# Tuning a minibinder against a sugar diacid recognition protein

The target is a sugar diacid recognition domain-containing protein from Enterobacterales, possibly represented here by a single domain. Its site is a mostly helical surface where hydrophobic side chains lie among arginines and glutamates.

Target sequence: MIITTALANEIVARAMAIIHHNVNVIDHHGQIIASGERHRIGEQHEVAREVIRTGKRICINNAAEAARFHNVHPGITHPIIYDDRVVMLVGISGDPAALSRYAELSVLTAELLVRPALEMRET

Starting binder, 65 residues with two helices: MPKRTRAEKRDIRRFLRFVRRQIRRVRRRIRRVRSSPDFDPRRLRRLQRELRNAERLYRLLRELL

A model of the two together, with the target as the first chain:
């Protein structure tokens, strides 16, 4: 399952127009493929790799928790699941306690944009 | 949270219109699936979830205005 760069960039653009926190889109290999922080594109995201393995979102609540990973900041990393598989992930930077609504918005945006593309490939 | 700018409100309103179009599209697809003599209940459940999620997104965007 491959999510295109164009689709990933659209997800970041729509979410960040509204929430003013950095958003990363991460492929199912754990690589950042779109970001509001362009220098992050191409990096492996260590928390995302764990989310892919478990299928469960992870919150990094503070700098001490983040320090246990390479180049990870406080935030939420959330999987997008289709047919019981992680097809991509959305990462939102910031204090998870304050991000709940923004994380939900970003995930719902990704699902809205991704699902038609996935369904077209099945037909 | 600081007040939203006019540009930010414009972006949210533009996205609301896009989401509303998607809701109408999904509703039409649900009607077609329900009318099919060979409809697939799994496909209907997926479309209904998609509709609920799109409606939830619409409400969240409205709350941010």

All structures and outcomes here are computed, and none has been tested by experiment. Each step mutates the baseline, the best design so far, and is compared with it.

## E8D, R29Q and L57R

Is it true that E8D, R29Q and L57R would impair recognition of the target? Yes, predicted recognition suffers severely.

In the baseline, binder E8 hydrogen-bonds to target H20, binder R29 pairs with target E119, and binder L57 rests on target L105 and L108. The variant cannot be placed reliably. A charge among those leucines is a plausible cause, though the mutations are not separated.

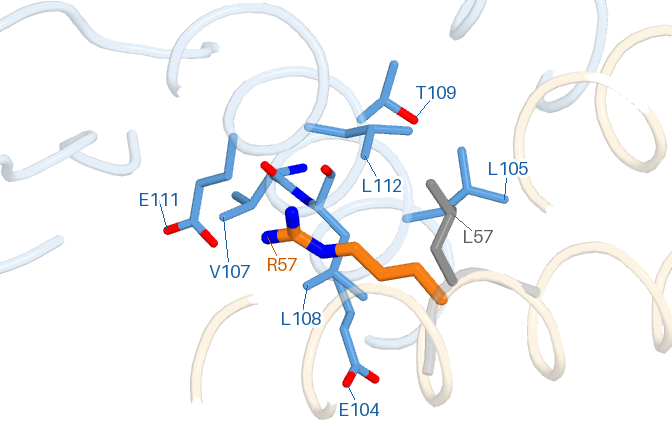
L57R laid onto the baseline pose near target L105 and L108, with the old side chain gray, the new one orange and target residues blue. Dashes in these pictures mark polar contacts in a single prediction; the discussion ignores those that don't recur across predictions.

## R56N and L60W

Would you expect the R56N, L60W variant to bind less well than the baseline? Yes, much weaker binding is expected.

On the binder's second helix, N56 gives up a salt bridge to target E104. Binder W60 reaches target R101 and L108 as well as leucine's partners, E104 and L105, but the first helix loses contact with target I18. The bulky ring may shift the whole binder.

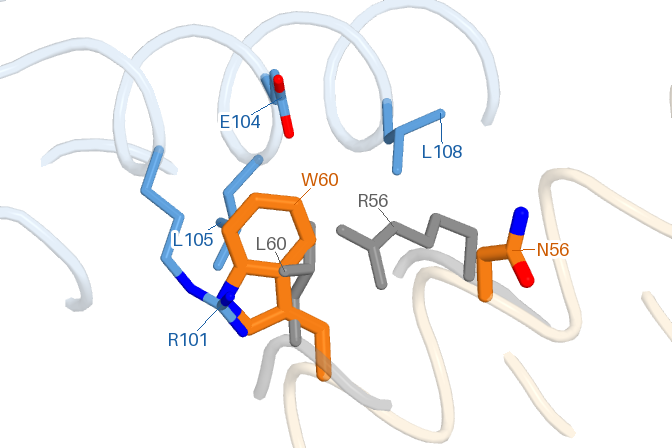
L60W and R56N beside target R101, E104, L105 and L108.

## F15L, N53L and L60Q

Is the F15L, N53L, L60Q variant worth pursuing? No, it is predicted to bind far worse.

Binder L15 keeps target T109 but loses R14 and I18. Binder L53 cannot make asparagine's hydrogen bond to target E111, and polar Q60 retains only target L105. Thinner contact on both helices probably contributes.

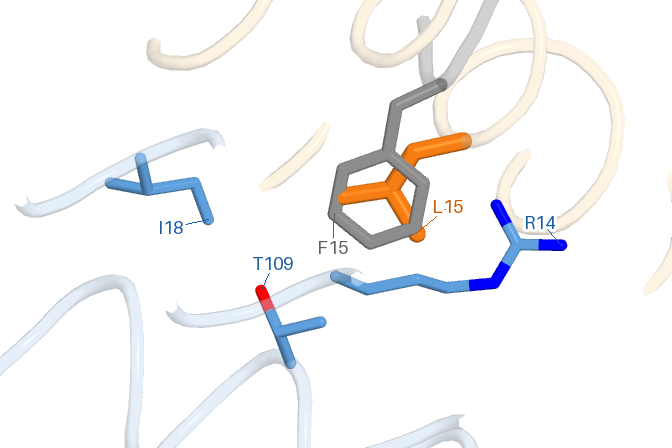
F15L beside target R14, I18 and T109.

## E8T and E50R

Do you think E8T and E50R push affinity up or down? Up, in the prediction, and this becomes the baseline.

On the second helix, binder E50 sits near the equally negative target E119. Arginine turns that repulsion into a salt bridge and lies against target R115 and P116. This likely outweighs the losses, which include binder E8's hydrogen bond to target H20 and binder R29's bridge to target E119.

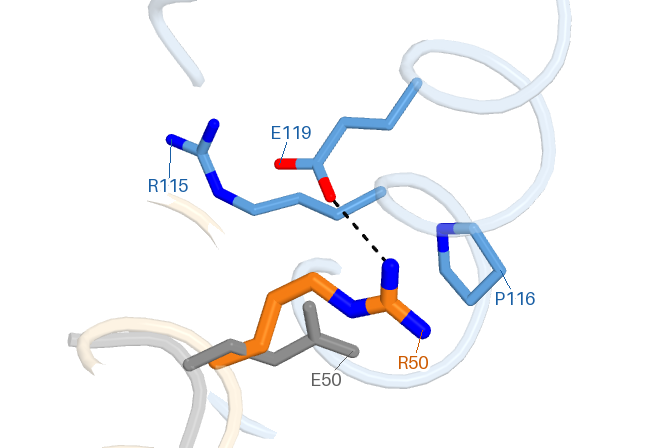
E50R beside target R115, P116 and E119.

## I12F, R43Y and L60G

Do I12F, R43Y and L60G hurt binding? Yes, they hurt modelled binding.

Binder F12 only grazes target I18, where isoleucine fits against it, and position 43 has little contact to lose. Binder G60 has no side chain to lay on target E104, and glycine may also loosen the helix.

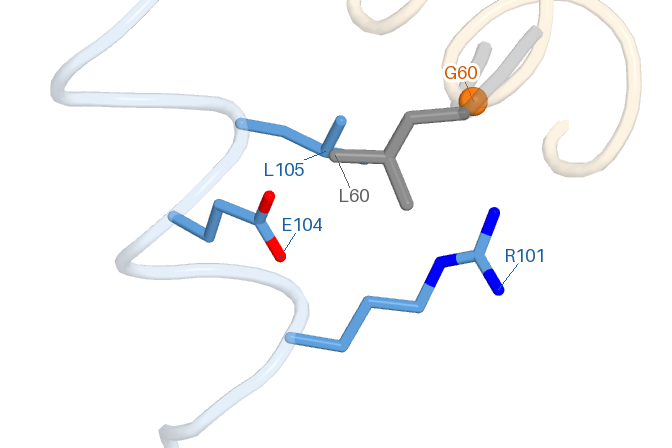
L60G beside target R101, E104 and L105.

## D11K, F18D and E63D

Is binding impaired by D11K, F18D and E63D? No, predicted binding is roughly preserved, and the baseline stays.

Binder D18 trades packing against target R14, L112 and L113 for a salt bridge to R14, which may compensate. Binder K11 still meets target A17, while the shorter D63 loses its bridge to target R101.

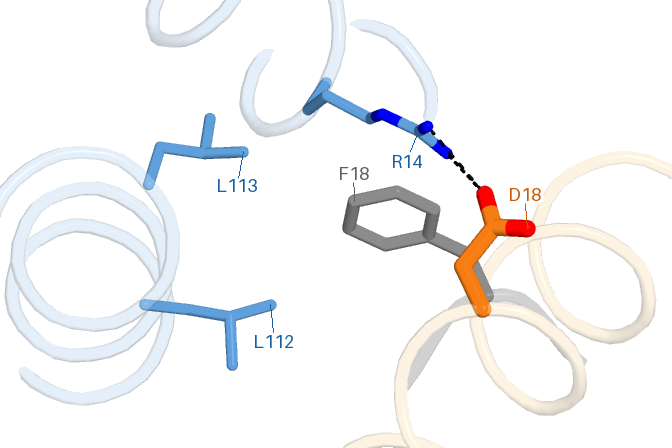
F18D beside target R14, L112 and L113.

## R4F, R46Q and E63S

R4F, R46Q and E63S would impair recognition: true or false? False; computed recognition holds steady, and none is kept.

Binder Q46 loses arginine's salt bridge to target E122, and binder S63 replaces a bridge to target R101 with a hydrogen bond. The loop residue F4 only brushes the target. Neither bridge appears essential.

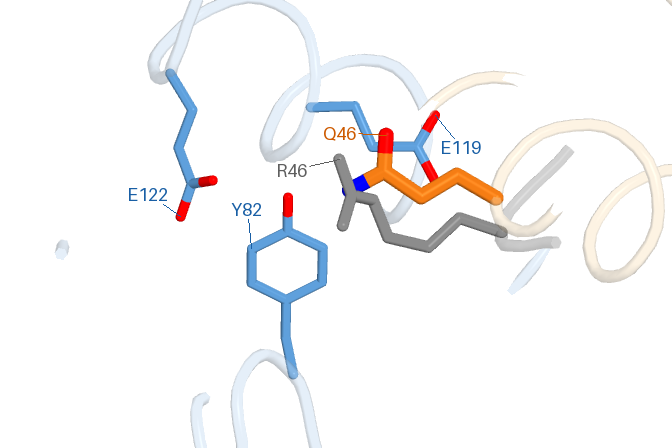
R46Q beside target Y82, E119 and E122.

## F15M, L60K and E63K

Would you anticipate weaker binding with F15M, L60K and E63K? Yes, weaker binding is predicted.

Binder M15 keeps phenylalanine's contacts, and K60 even adds a salt bridge to target E104. Binder K63, however, loses target R101, and binder I12 leaves target I18. The new charge pair apparently cannot offset the other changes.

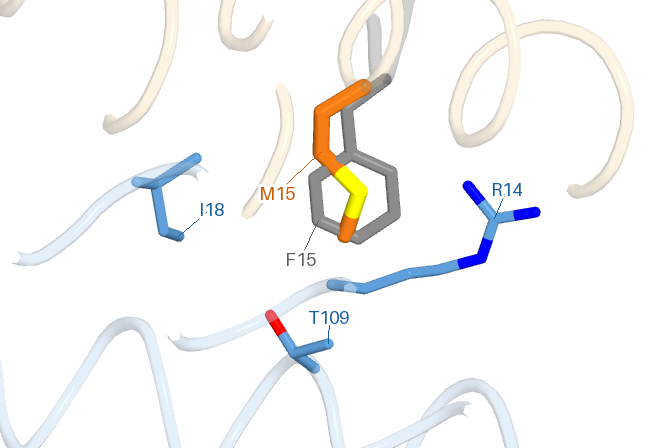
F15M beside target R14, I18 and T109.

## R56V, L60E and L61F

Is the R56V, L60E, L61F variant worth taking further? No, its predicted binding is far worse.

No dependable bound arrangement emerges. Valine removes binder R56's bridge to target E104, just as binder E60 would bring a negative charge beside that glutamate. Binder F61 might also crowd target I18, which L61 contacts.

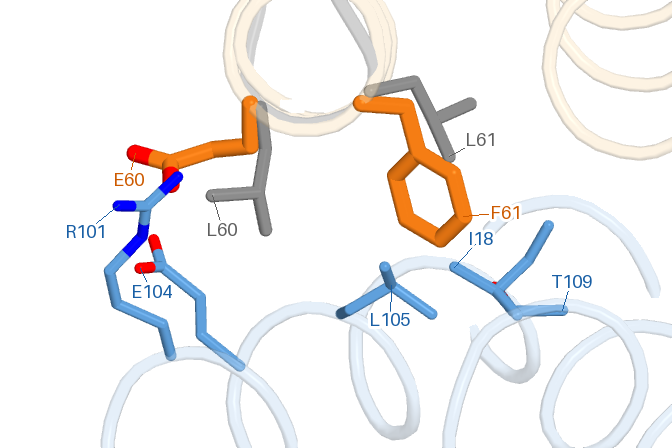
L60E and L61F laid onto the baseline pose near target I18, E104 and L105.

## R4L, L60V and E63K

Which way would you say R4L, L60V and E63K move affinity? Down, according to the prediction.

Binder position 4 has little contact to lose, and V60 touches target E104 and L105. Binder K63 forfeits the bridge to target R101 and may repel it. Valine's poor fit in helices could also matter.

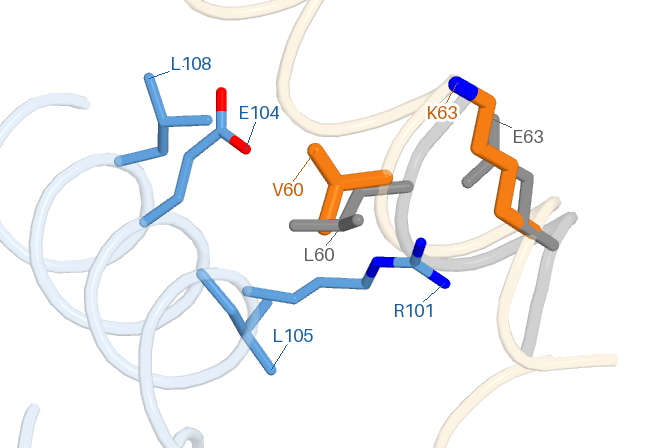
L60V and E63K beside target R101, E104 and L105.

## D11N, R46Q and L64F

Do D11N, R46Q and L64F hurt binding? No, they are predicted to help, and all three join the baseline.

At the end of the binder's second helix, L64 only skims the target, whereas F64 settles against target I18, R101, Y102 and L105. Binder N11 adds a hydrogen bond to target A17's backbone, and binder Q46 exchanges its bridge to target E122 for a hydrogen bond to Y82. Since R46Q also appears in a neutral step, the other two are likelier contributors.

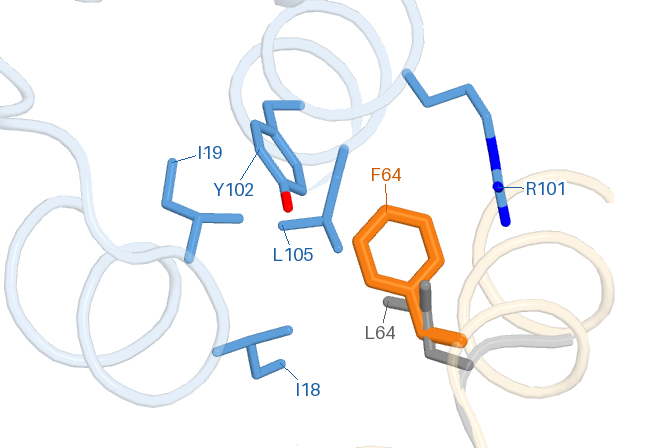
L64F beside target I18, R101, Y102 and L105.

## Q22E, L57A and L60N

Is binding impaired by Q22E, L57A and L60N? Yes, modelled binding is badly impaired.

The variant finds no convincing position. In the baseline, binder L57 covers target L108 and L112, and binder L60 covers target E104 and L105. Small alanine and polar asparagine probably strip that cover, while binder E22 would put a charge by target L112.

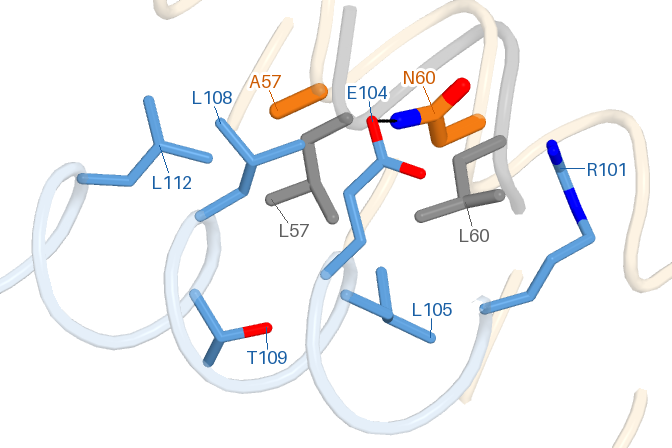
L60N and L57A laid onto the baseline pose near target E104, L105, L108 and L112.

## Q22I and R32A

Q22I and R32A would weaken recognition of the target. True? No, predicted recognition stays level, and the baseline stands.

On the binder's first helix, isoleucine leans on target L112 as glutamine does, and position 32 makes no lasting contact either way. Extra hydrophobicity at 22 seems to add little.

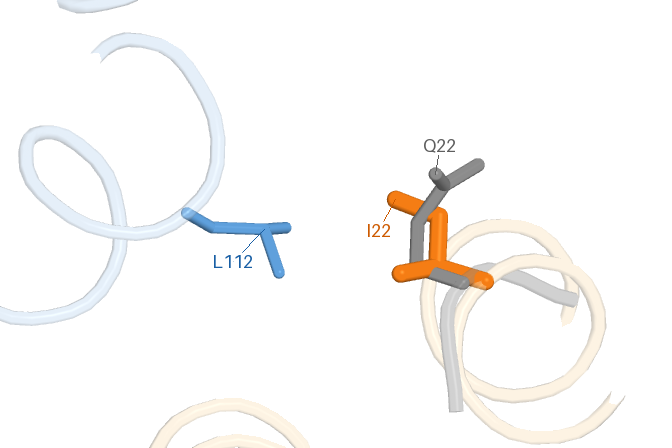
Q22I beside target L112.

## Q22T and E63S

Should the Q22T, E63S variant bind less well than the baseline? No, comparable binding is expected, and neither mutation is kept.

Binder T22 still meets target L112, and binder S63 substitutes hydrogen bonding for the salt bridge to target R101. Both positions look tolerant.

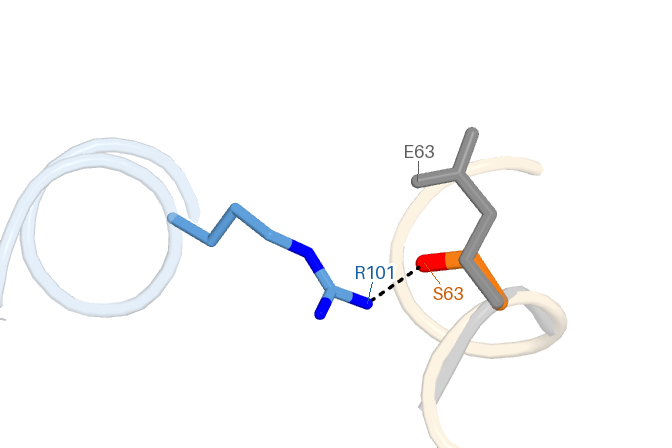
E63S beside target R101.

## K3N, R4F and N53I

Is the K3N, R4F, N53I variant worth pursuing? Yes, it is predicted to bind better and becomes the baseline.

Binder N53 touches target L108, whereas I53 lies against target E111, L112 and R115, plausibly suiting the leucine and the carbon stems of the charged residues. In the binder's loop, position 3 stays clear of the target, and F4 removes a positive charge near target R101. The credit may be shared.

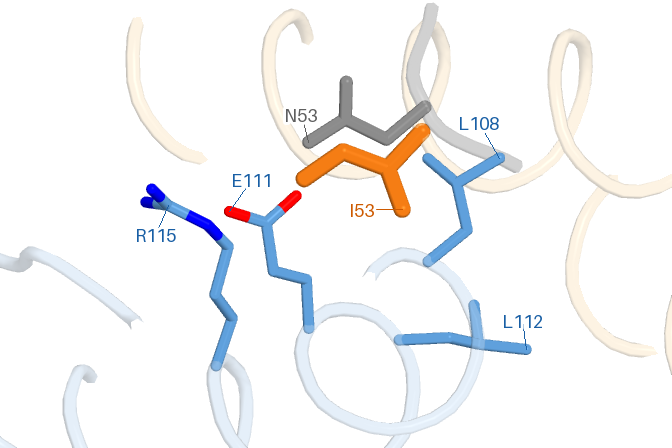
N53I beside target L108, E111, L112 and R115.

## R27K and R49Q

In your view, do R27K and R49Q raise or lower affinity? Neither, the prediction suggests, so the baseline remains.

Binder position 27 makes no sustained contact. Binder Q49 stays against target R115 and removes a like-charge pairing, which apparently costs little to begin with.

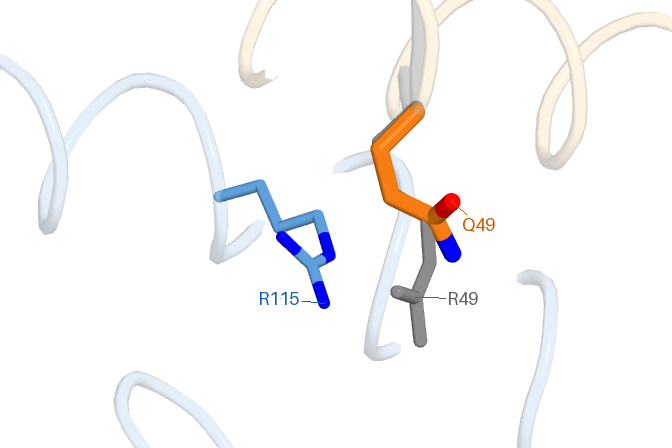
R49Q beside target R115.

## M1S, F15L and Q46H

Do M1S, F15L and Q46H hurt binding? No, computed binding is essentially unchanged, and they are not adopted.

Binder H46 swaps hydrogen bonds to target Y82 and E122 for packing against Y82, and binder S1 is free of the target. Binder L15 loses target T109 but keeps R14 and I18, suggesting that F15L alone does not explain the earlier loss with N53L and L60Q.

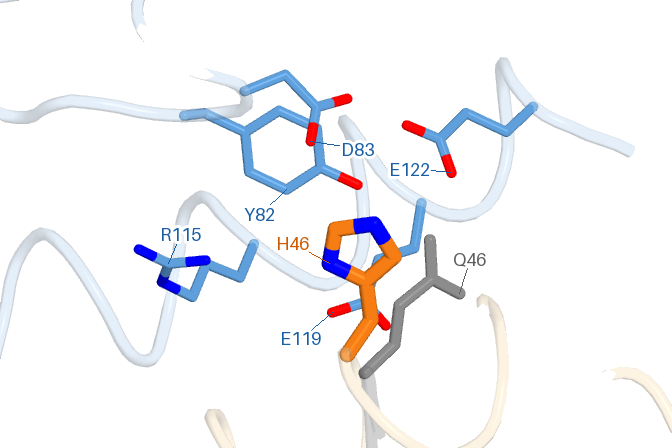
Q46H beside target Y82, E119 and E122.

## I12L, R50T and L57E

Is binding impaired by I12L, R50T and L57E? Yes, predicted binding falls steeply.

Binder L12 keeps target I18, but binder T50 replaces the bridge to target E119 with hydrogen bonds. Binder E57 hydrogen-bonds to target T109, yet sits between target L105 and L108, where burying a charge probably costs more than those bonds repay.

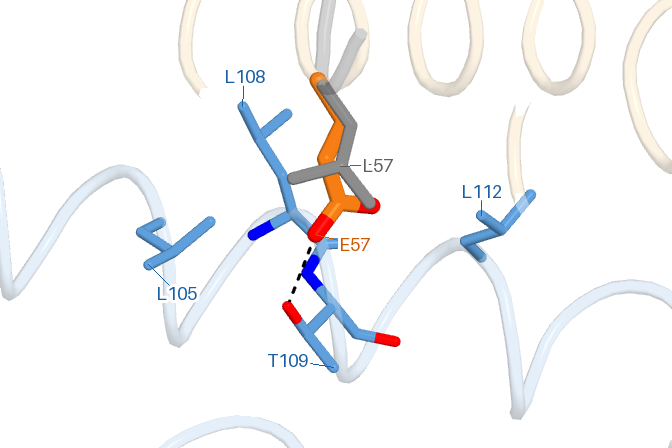
L57E beside target L105, L108, T109 and L112.

## V19F, Q46Y and L60Y

Is it true that V19F, Q46Y and L60Y would impair recognition? Yes, modelled recognition is far poorer.

The variant has no trustworthy placement. Binder V19 just reaches target L112, binder Q46 bonds to target Y82 and E122, and binder L60 fits against target E104 and L105. Larger rings may overfill any of these spaces.

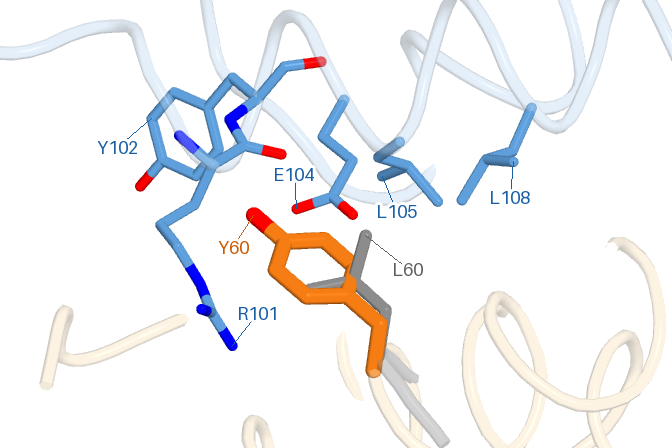
L60Y laid onto the baseline pose near target R101, E104 and L105.

## The design with K3N, R4F, E8T, D11N, R46Q, E50R, N53I and L64F

The best design carries these eight mutations. It is predicted to bind far better than the start, with a confidently modelled interface.

Final sequence: MPNFTRATKRNIRRFLRFVRRQIRRVRRRIRRVRSSPDFDPRRLRQLQRRLRIAERLYRLLREFL

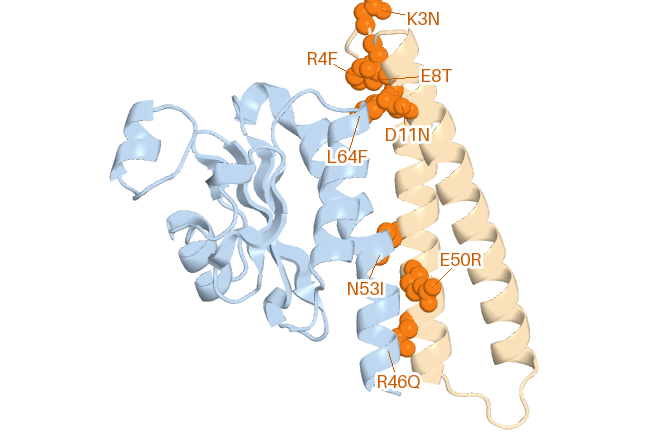
The final complex, with the target pale blue, the binder pale orange and side chains that differ from the start as orange spheres.

## What this target wants

The predictions favor a hydrophobic stripe on the binder's second helix, with L57 and L60 over target L105, L108 and L112. Every variant that replaces either leucine fares worse, although always alongside other mutations. Binder I53 and F64 extend the stripe, each arriving in an improved combination. On the first helix, binder I12 and F15 cover target I18, and leucine can serve at 15.

Around this core, the predictions favor complementary polar residues: binder R50 facing target E119, binder R56 facing target E104, and binder N11 bonding to target A17's backbone. Binder positions 18, 22, 46, 49 and 63 accept some substitution. The changes to avoid are a charge or a small side chain at 57, any of the tested replacements at 60, and probably a like charge opposite target E119 or R101.